# Nanobody replacements against molybdopterin-guanine dinucleotide biosynthesis protein A

The target is molybdopterin-guanine dinucleotide biosynthesis protein A from Cytophagales.

Target sequence: MLYYIKKIISIEDYTVKCLFNTGEVRAINLEKVIERYKLINDGLVSRLADPNYFKSVNLDSYGTLTWDNGVDFDPDNLYKMSEAEIATF

Starting nanobody binder: QWQLVESGGGLVQAGGSLRLSCTASGFSVGIWTMGWYRQTAGNEREWVAFIRRSGYTSYADSVKGRFTISRDNAKNTVYLQMNSLKPEDTAVYYCAARGARGNTIEEYWGQGTPVTVSS

A model of the two together, with the target as the first chain:
């Protein structure tokens, strides 16, 4: 595990902007991940499709995004799927 | 002032076992994510195992089924039980603590304990 989230900066729709331990600010769009987990009948991840519930995301000490229902993600996978902010150079 | 102090490293034959200990002072191991990294000469540190506040554990693929991380909150200590050791497990093993400092997650390491696995 090479990457972890140090801080949540902002949340917009299904995108969470985060500061990573690399010093990078990166955008994590979880829409497609939520759709994939719904297809495998993960009842817990389907709750994230509710925009109000999605916004209740937390950052735990493991350095990942978590929700009160126990859903979380692998921080390395979050980094790999994220995109760097264009204006940062 | 808080500290992480590793112990239990040493020389062991392949197939053998060791238990590493990491004792924390200045904070509780029960409220942070605790873990182990290892580093071989000329390489970056790689993660080995973590135990989250909830007790949920994660392992690198290279150690799954052979290594077990555990926590004793009363002793403020985290353990790494290493079984079926291989020469490629030879490394310096570092205890790590990850948790919130203000609104940012930070990670801290101990001094390391060397482990050598001979053929």
């Amino acid at each position: 595990m090479l990457y972890y989230i140090k801080k949540i900066i902002s949340i917009e729709d299904y995108t969470v902007k985060c500061l990573f331990n690399t010093g990078e600010v990166r955008a994590i769009n979880l829409e497609k991940v939520i759709e994939r987990y719904k297809l495998i009948n993960d009842g817990l991840v389907s709750r994230l499709a509710d925009p109000n519930y999605f916004k209740s995301v937390n950052l735990d000490s493991y350095g990942t995004l978590t929700w009160d229902n126990g859903v979380d993600f692998d921080p390395d996978n979050l980094y790999k799927m994220s995109e760097a902010e264009i204006a940062t150079f | 002032q808080w500290q992480l102090v590793e112990s239990g490293g040493g020389l062991v034959q392949a197939g053998g076992s060791l238990r590493l200990s990491c004792t924390a002072s200045g904070f509780s191991v029960g409220i942070w994510t605790m873990g182990w990294y290892r580093q071989t000469a000329g390489n970056e540190r790689e993660w080995v195992a973590f135990i989250r506040r909830s007790g949920y554990t994660s392992y690198a693929d290279s150690v799954k089924g052979r290594f077990t991380i555990s926590r004793d909150n009363a002793k403020n200590t985290v353990y790494l039980q290493m079984n079926s050791l291989k020469p490629e497990d030879t490394a310096v093993y570092y205890c790590a603590a990850r948790g919130a400092r203000g609104n940012t997650i930070e990670e801290y390491w101990g001094q390391g304990t060397p482990v050598t696995v001979s053929s």

All structures and binding outcomes here come from computation, and none has been measured.

## Round 1: Thr33Gln

Binder Thr33 in CDR1 (numbering is sequential along each chain) rests against target Ser61 and Tyr62, hydrogen bonding to Ser61 and to the Tyr62 backbone. What happens with glutamine, a longer polar residue?

Prediction: The replacement is expected to destabilize the complex severely, and no reliable binding arrangement emerges. Glutamine can form hydrogen bonds, but its amide probably reaches too far to stand in for threonine's hydroxyl. The starting sequence remains the working design.

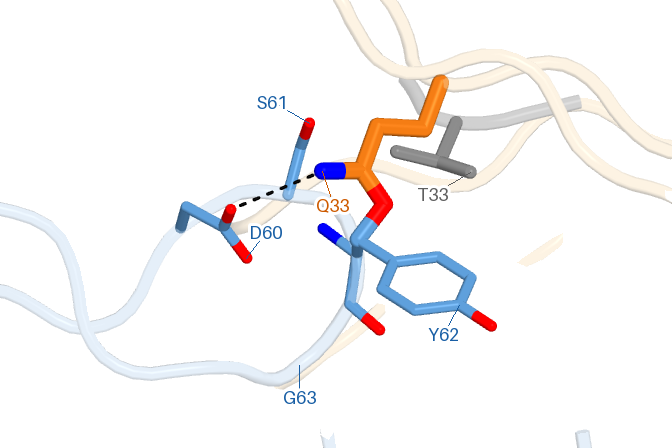
Binder Thr33Gln near target Ser61 and Tyr62, with the old side chain gray, the new one orange and target residues blue. In every panel, a dashed line is a polar contact in that particular model; the discussion ignores those that don't recur across predictions.

## Round 2: Tyr56Arg + Ala100Leu

Neither binder Tyr56 in CDR2 nor Ala100 in CDR3 keeps a consistent contact with the target. What do a positive charge and a larger nonpolar side chain do here?

Prediction: Together they are predicted to be helpful. Arg56 forms a salt bridge with target Asp72 and Leu100 lies against target Leu59, while binder Glu107 stops packing against target Tyr4. Charge pairing and hydrophobic contact are both plausible contributors, but this round cannot separate them. Both replacements enter the working design.

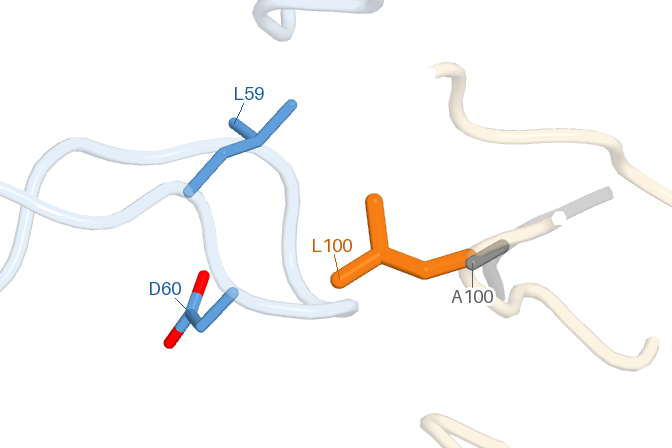
Binder Ala100Leu beside target Leu59 and Asp60.

## Round 3: Gly99Val

Binder Gly99 in CDR3 only grazes target Ser61. How does the design fare with a branched side chain at this position?

Prediction: Valine is predicted to stabilize the complex, and it is carried forward. It has no lasting target contact of its own, but binder Thr33 gains a hydrogen bond to the backbone of target Ser61. The benefit may be indirect: valine allows fewer backbone shapes than glycine and could hold CDR3 in a suitable one.

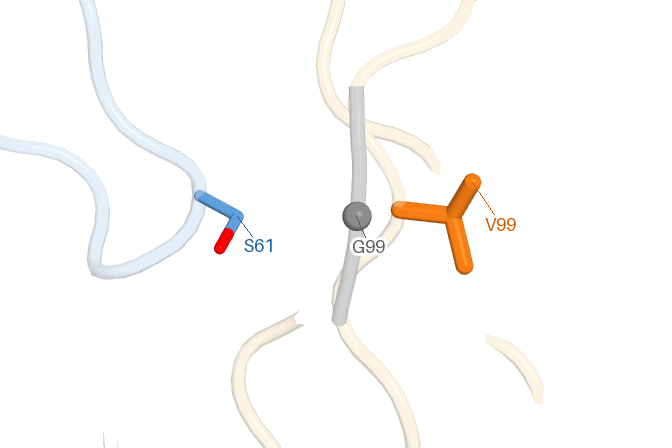
Binder Gly99Val with target Ser61.

## Round 4: Thr33Pro

Binder Thr33 now hydrogen bonds to the backbone of both target Ser61 and Tyr62, alongside its other contacts with them. Can compact, rigid proline take its place?

Prediction: The modelled effect is very harmful. Pro33 still leans on target Ser61, but the position's hydrogen bonds vanish, as does the salt bridge from binder Arg56 to target Asp72. Binder Trp32 and Leu100 gain packing against Ser61 without making up the loss. Proline has neither a hydroxyl nor a backbone NH, which likely explains the cost. Thr33 stays.

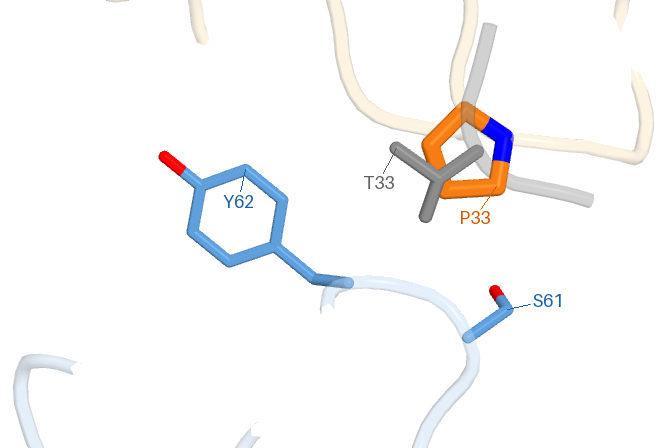
Binder Thr33Pro next to target Ser61 and Tyr62.

## Round 5: Ser58Gly + Ile105Val

Binder Ser58 in CDR2 hydrogen bonds to target Tyr62. Binder Ile105 in CDR3 sits against target Tyr4, Lys6, Leu59 and Ser61, and pairs backbone to backbone with Lys6. What follows from trimming both?

Prediction: The pair is predicted to destabilize the complex and is set aside. Gly58 loses the bond to Tyr62, and binder Thr33 loses its bond to the Ser61 backbone. Val105 gives up Ser61 but keeps the other contacts and adds a hydrogen bond to Lys6. The missing serine hydroxyl is a plausible cause, though neither replacement is tested alone.

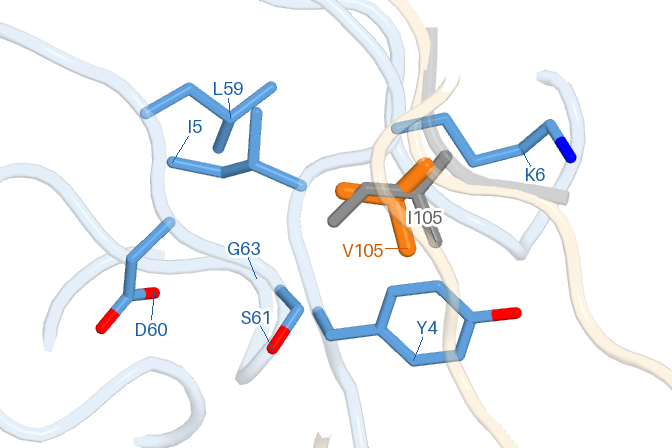
Binder Ile105Val among target Tyr4, Lys6, Leu59 and Ser61.

## Round 6: Asn103Trp

Binder Asn103 in CDR3 brushes target Lys6, Lys7, Ile8 and Leu59. What does a large aromatic side chain make of this spot?

Prediction: Tryptophan is predicted to be highly harmful, so Asn103 is retained. Trp103 makes only the same faint contacts, which leaves the result unexplained. One possibility is that small, polar asparagine supports the shape of the loop.

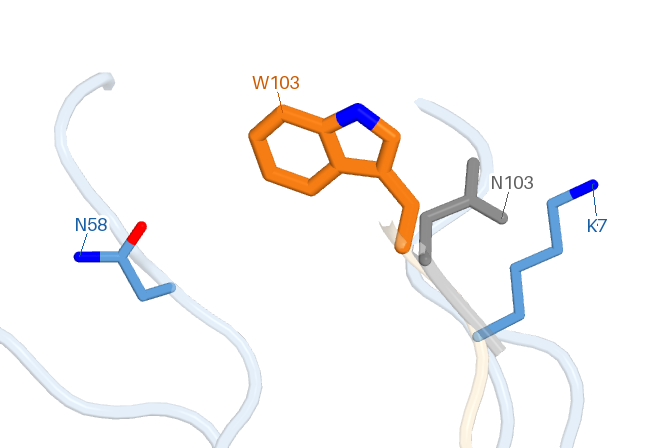
Binder Asn103Trp with target Lys7 and Asn58.

## Round 7: Ser58Asp + Thr104Asn

Binder Ser58 has its hydrogen bond to target Tyr62, while binder Thr104 in CDR3 lightly meets target Lys6 and Lys7. How do other polar residues serve here?

Prediction: The combination is computed to be harmful and is not kept. Asp58 still bonds to Tyr62, Asn104 settles against Lys7, and binder Leu100 reaches target Asp60, so lost contacts are no explanation. A new negative charge may be unwelcome near target Asp60 and Asp72, but either replacement could be responsible.

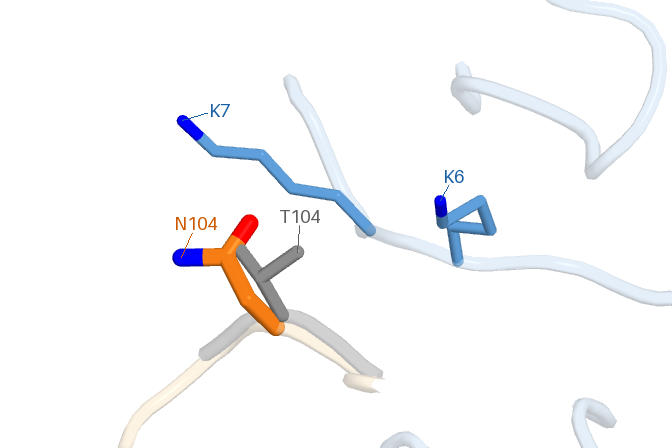
Binder Thr104Asn beside target Lys6 and Lys7.

## Round 8: Thr33Arg + Leu100Ala

Binder Thr33 bonds to the target loop at Ser61 and Tyr62, and binder Leu100 contacts target Leu59. What if the first becomes arginine and the second returns to alanine?

Prediction: Strong destabilization of the complex is expected, and the binder cannot be placed with confidence. Arginine is probably too long for threonine's place, and alanine offers Leu59 less surface. Earlier results at position 33 make arginine the likelier culprit, though its share is unknown. The working design is unchanged.

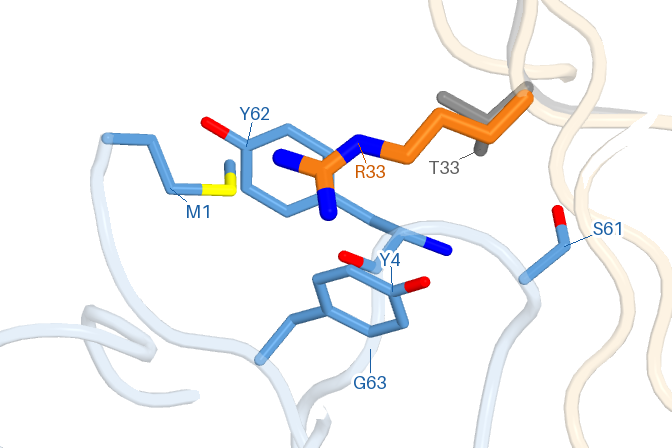
Binder Thr33Arg laid onto the earlier design's pose, near target Met1, Tyr4, Ser61 and Tyr62.

## Round 9: Thr33Ile

Binder Thr33 meets target Ser61 and Tyr62 with a side chain that branches close to the backbone. Is isoleucine, which branches at the same carbon, a substitute?

Prediction: Isoleucine is predicted to be very harmful, leaving no trustworthy model of the complex. It adds bulk and removes the hydroxyl, and either could upset a close polar fit against the target loop. The working design keeps threonine.

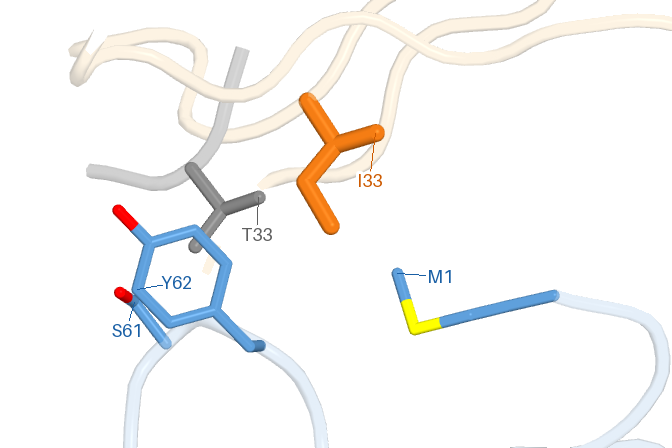
Binder Thr33Ile with target Met1, Ser61 and Tyr62.

## Round 10: Arg52Tyr

Binder Arg52 in CDR2 forms salt bridges with target Asp60 and Asp72 and lies along target Tyr62. How does an aromatic residue compare?

Prediction: Tyrosine is predicted to destabilize the complex greatly, and the binder's position becomes uncertain. A ring could in principle pack against Tyr62, but neutral tyrosine cannot form salt bridges with the aspartates. This acidic patch appears to need the positive charge, and Arg52 stays.

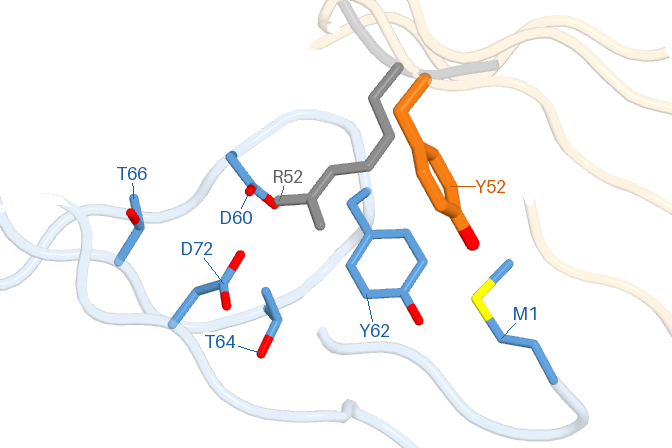
Binder Arg52Tyr near target Asp60, Tyr62 and Asp72.

## Round 11: Thr33Val

Binder Thr33 both packs and hydrogen bonds at target Ser61 and Tyr62. What happens with valine, which has nearly the same shape but a methyl in place of the hydroxyl?

Prediction: Even this close match is predicted to be strongly harmful and is dropped. Val33 still nestles against both residues, but the hydrogen bonds are gone, and binder Phe50 loses contact with target Tyr62. Because size hardly changes, this is the clearest sign that the hydroxyl itself matters.

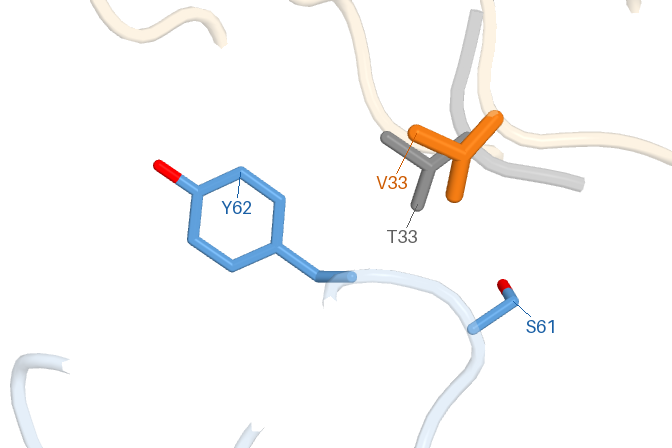
Binder Thr33Val beside target Ser61 and Tyr62.

## Round 12: Trp32Lys + Arg98Tyr

Binder Trp32 in CDR1 just reaches target Ser61. Binder Arg98 in CDR3 rests on target Tyr4 and hydrogen bonds to the backbone of target Tyr62. What if the aromatic position turns positive and the positive one aromatic?

Prediction: The pair is expected to destabilize the complex sharply, with no dependable bound structure. Losing arginine's bond to the target backbone may contribute, as may losing any support tryptophan gives the binder's loops. The effects cannot be separated, and neither replacement is kept.

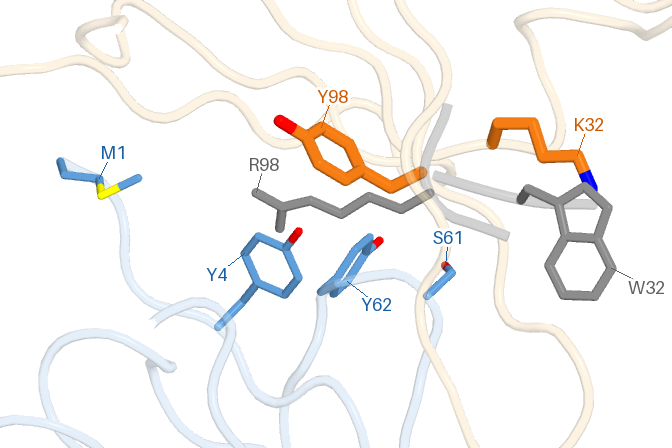
Binder Trp32Lys + Arg98Tyr with target Met1, Tyr4, Ser61 and Tyr62.

## Round 13: Asn103Val

Binder Asn103 has only glancing contact with target Lys6, Lys7, Ile8 and Leu59. Does a small nonpolar residue suit it?

Prediction: Valine is predicted to be severely harmful, and no convincing docked arrangement results. Since both valine and tryptophan fare badly, bulk alone is an unlikely cause. Asparagine's polarity, or its tolerance of unusual backbone angles, may be what CDR3 needs. Asn103 remains.

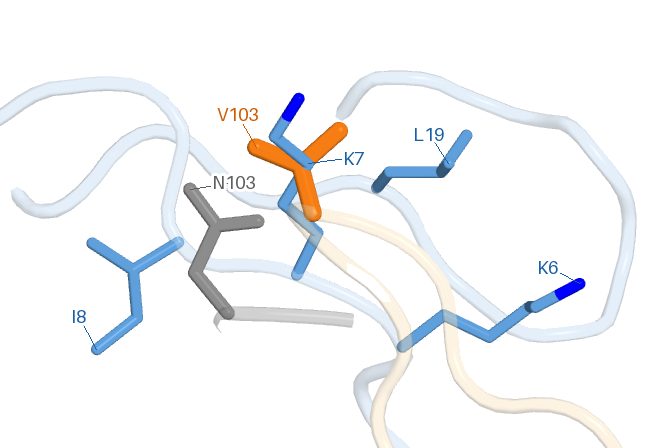
Binder Asn103Val laid onto the earlier design's pose, near target Lys6, Lys7 and Ile8.

## Round 14: Thr104Asp

Binder Thr104 skims target Lys6 and Lys7. What does a negative charge do next to these lysines?

Prediction: A large destabilization of the complex is predicted, so Thr104 is kept. Asp104 stays at the fringe of both lysines and forms no salt bridge, while binder Trp47 in the framework gains a hydrogen bond to the backbone of target Met1. These contacts do not account for the loss. Nearby opposite charges are no guarantee of a useful pairing.

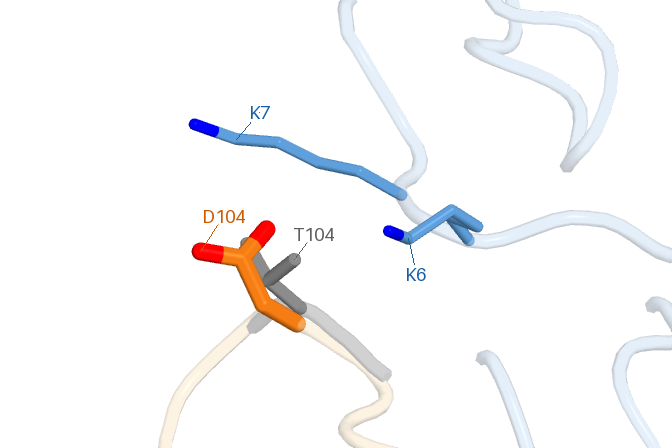
Binder Thr104Asp next to target Lys6 and Lys7.

## Round 15: Arg56Asn

Binder Arg56, introduced in round 2, forms a salt bridge with target Asp72. What happens when it becomes shorter and neutral?

Prediction: The replacement is predicted to be harmless but no improvement, and the working design keeps Arg56. Asn56 has no persistent target contact, so the salt bridge seems to add little, perhaps because binder Arg52 already pairs with Asp72. The gain in round 2 may therefore owe more to Leu100, or to removing Tyr56.

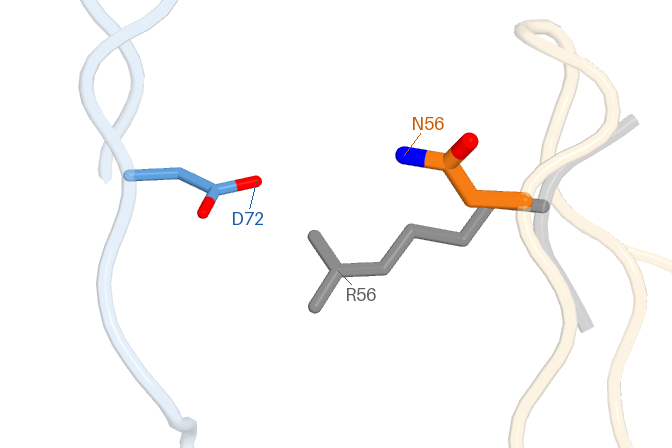
Binder Arg56Asn with target Asp72.

## Round 16: Arg98Leu

Binder Arg98 combines packing against target Tyr4 with a hydrogen bond to the backbone of target Tyr62. How does a purely nonpolar side chain do?

Prediction: Leucine is predicted to be harmful, though less so than the pair in round 12. Leu98 holds the Tyr4 contact and binder Trp32 now presses on target Ser61, but the bond to Tyr62 is lost. Arginine's polar tip probably supplies something packing cannot, and Arg98 stays.

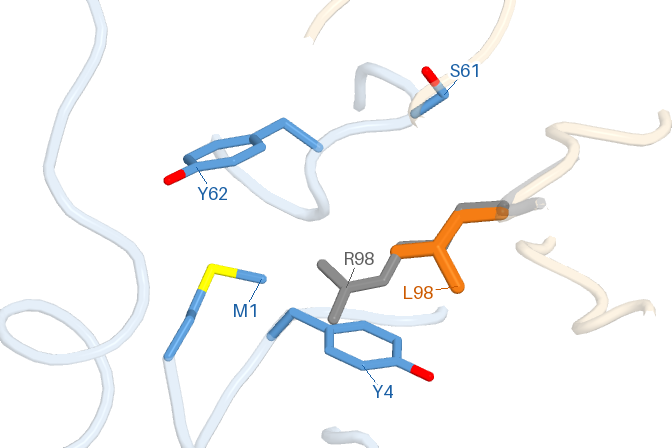
Binder Arg98Leu near target Tyr4, Ser61 and Tyr62.

## Round 17: Ile105Phe

Binder Ile105 fits among target Tyr4, Lys6, Leu59 and Ser61, with its backbone bonded to that of Lys6. What comes of a larger hydrophobic residue?

Prediction: Phenylalanine is expected to destabilize the complex badly, and no well-defined binding mode is found. Its rigid ring may overfill the space and pull apart the backbone pairing with Lys6. The working design retains Ile105.

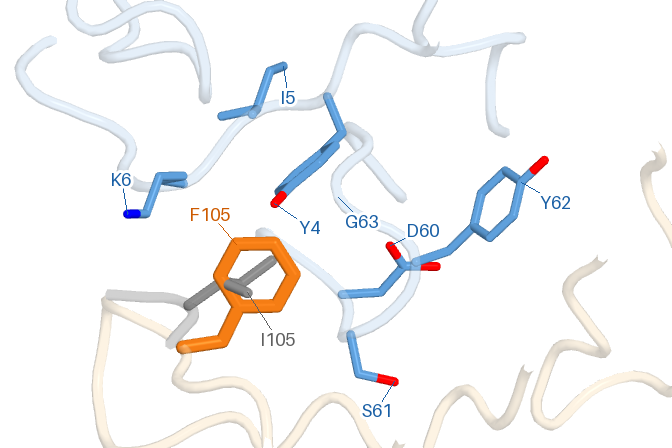
Binder Ile105Phe among target Tyr4, Lys6, Ser61 and Tyr62.

## Round 18: Arg56Ser + Ile105Val

Binder Arg56 pairs with target Asp72, and binder Ile105 contacts target Tyr4, Lys6, Leu59 and Ser61. What is the effect of shortening both?

Prediction: The pair is computed to be harmless, with no clear gain, and is not adopted. Ser56 loses the salt bridge, while Val105 keeps isoleucine's contacts and adds a hydrogen bond from its backbone to Lys6. Binder Trp47 gains a bond to the target Met1 backbone, and binder Thr33 loses its bond to the Ser61 backbone. Valine appears to fit, which points to Ser58Gly as the likelier problem in round 5.

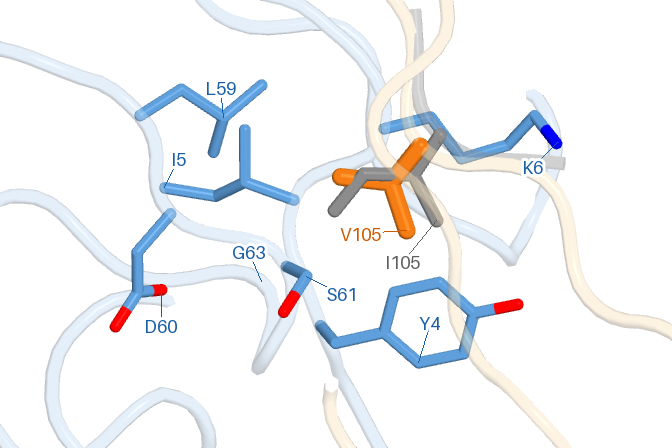
Binder Ile105Val with target Tyr4, Lys6, Leu59 and Ser61.

## The best design and what the target wants

The best design is that of round 3, carrying Tyr56Arg + Gly99Val + Ala100Leu. It is predicted to form a far more stable complex than the starting design, with moderate confidence in the modelled interface.

Final sequence: QWQLVESGGGLVQAGGSLRLSCTASGFSVGIWTMGWYRQTAGNEREWVAFIRRSGRTSYADSVKGRFTISRDNAKNTVYLQMNSLKPEDTAVYYCAARVLRGNTIEEYWGQGTPVTVSS

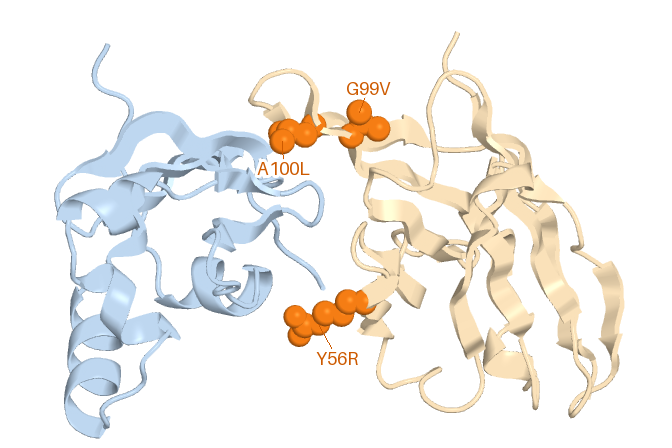
The whole final complex, with the target pale blue, the binder pale orange and side chains that differ from the start as orange spheres.

The predictions favor a binder that grips the target loop at Ser61 and Tyr62 with well-placed polar groups. Binder position 33 needs threonine, apparently for its small size and hydroxyl. Arginine is favored at binder position 52, facing target Asp60 and Asp72, and at 98, bonding to the target Tyr62 backbone. Binder Ser58 is probably worth keeping, although it is only tested in pairs. Binder Trp47 and Phe50 cover target Met1 but are never varied.

In the binder's CDR3, the predictions favor valine over glycine at 99 and a medium, branched aliphatic residue at 105. Leucine at 100, against target Leu59, is a likely contributor, though never tested alone. In CDR2, position 56 appears to accept arginine, asparagine or serine.

The predictions argue against replacing binder Thr33, removing the arginines at 52 or 98, or placing an aromatic ring at 105. They also disfavor hydrophobic residues at 103 and aspartate at 104, even though those positions hardly meet the target.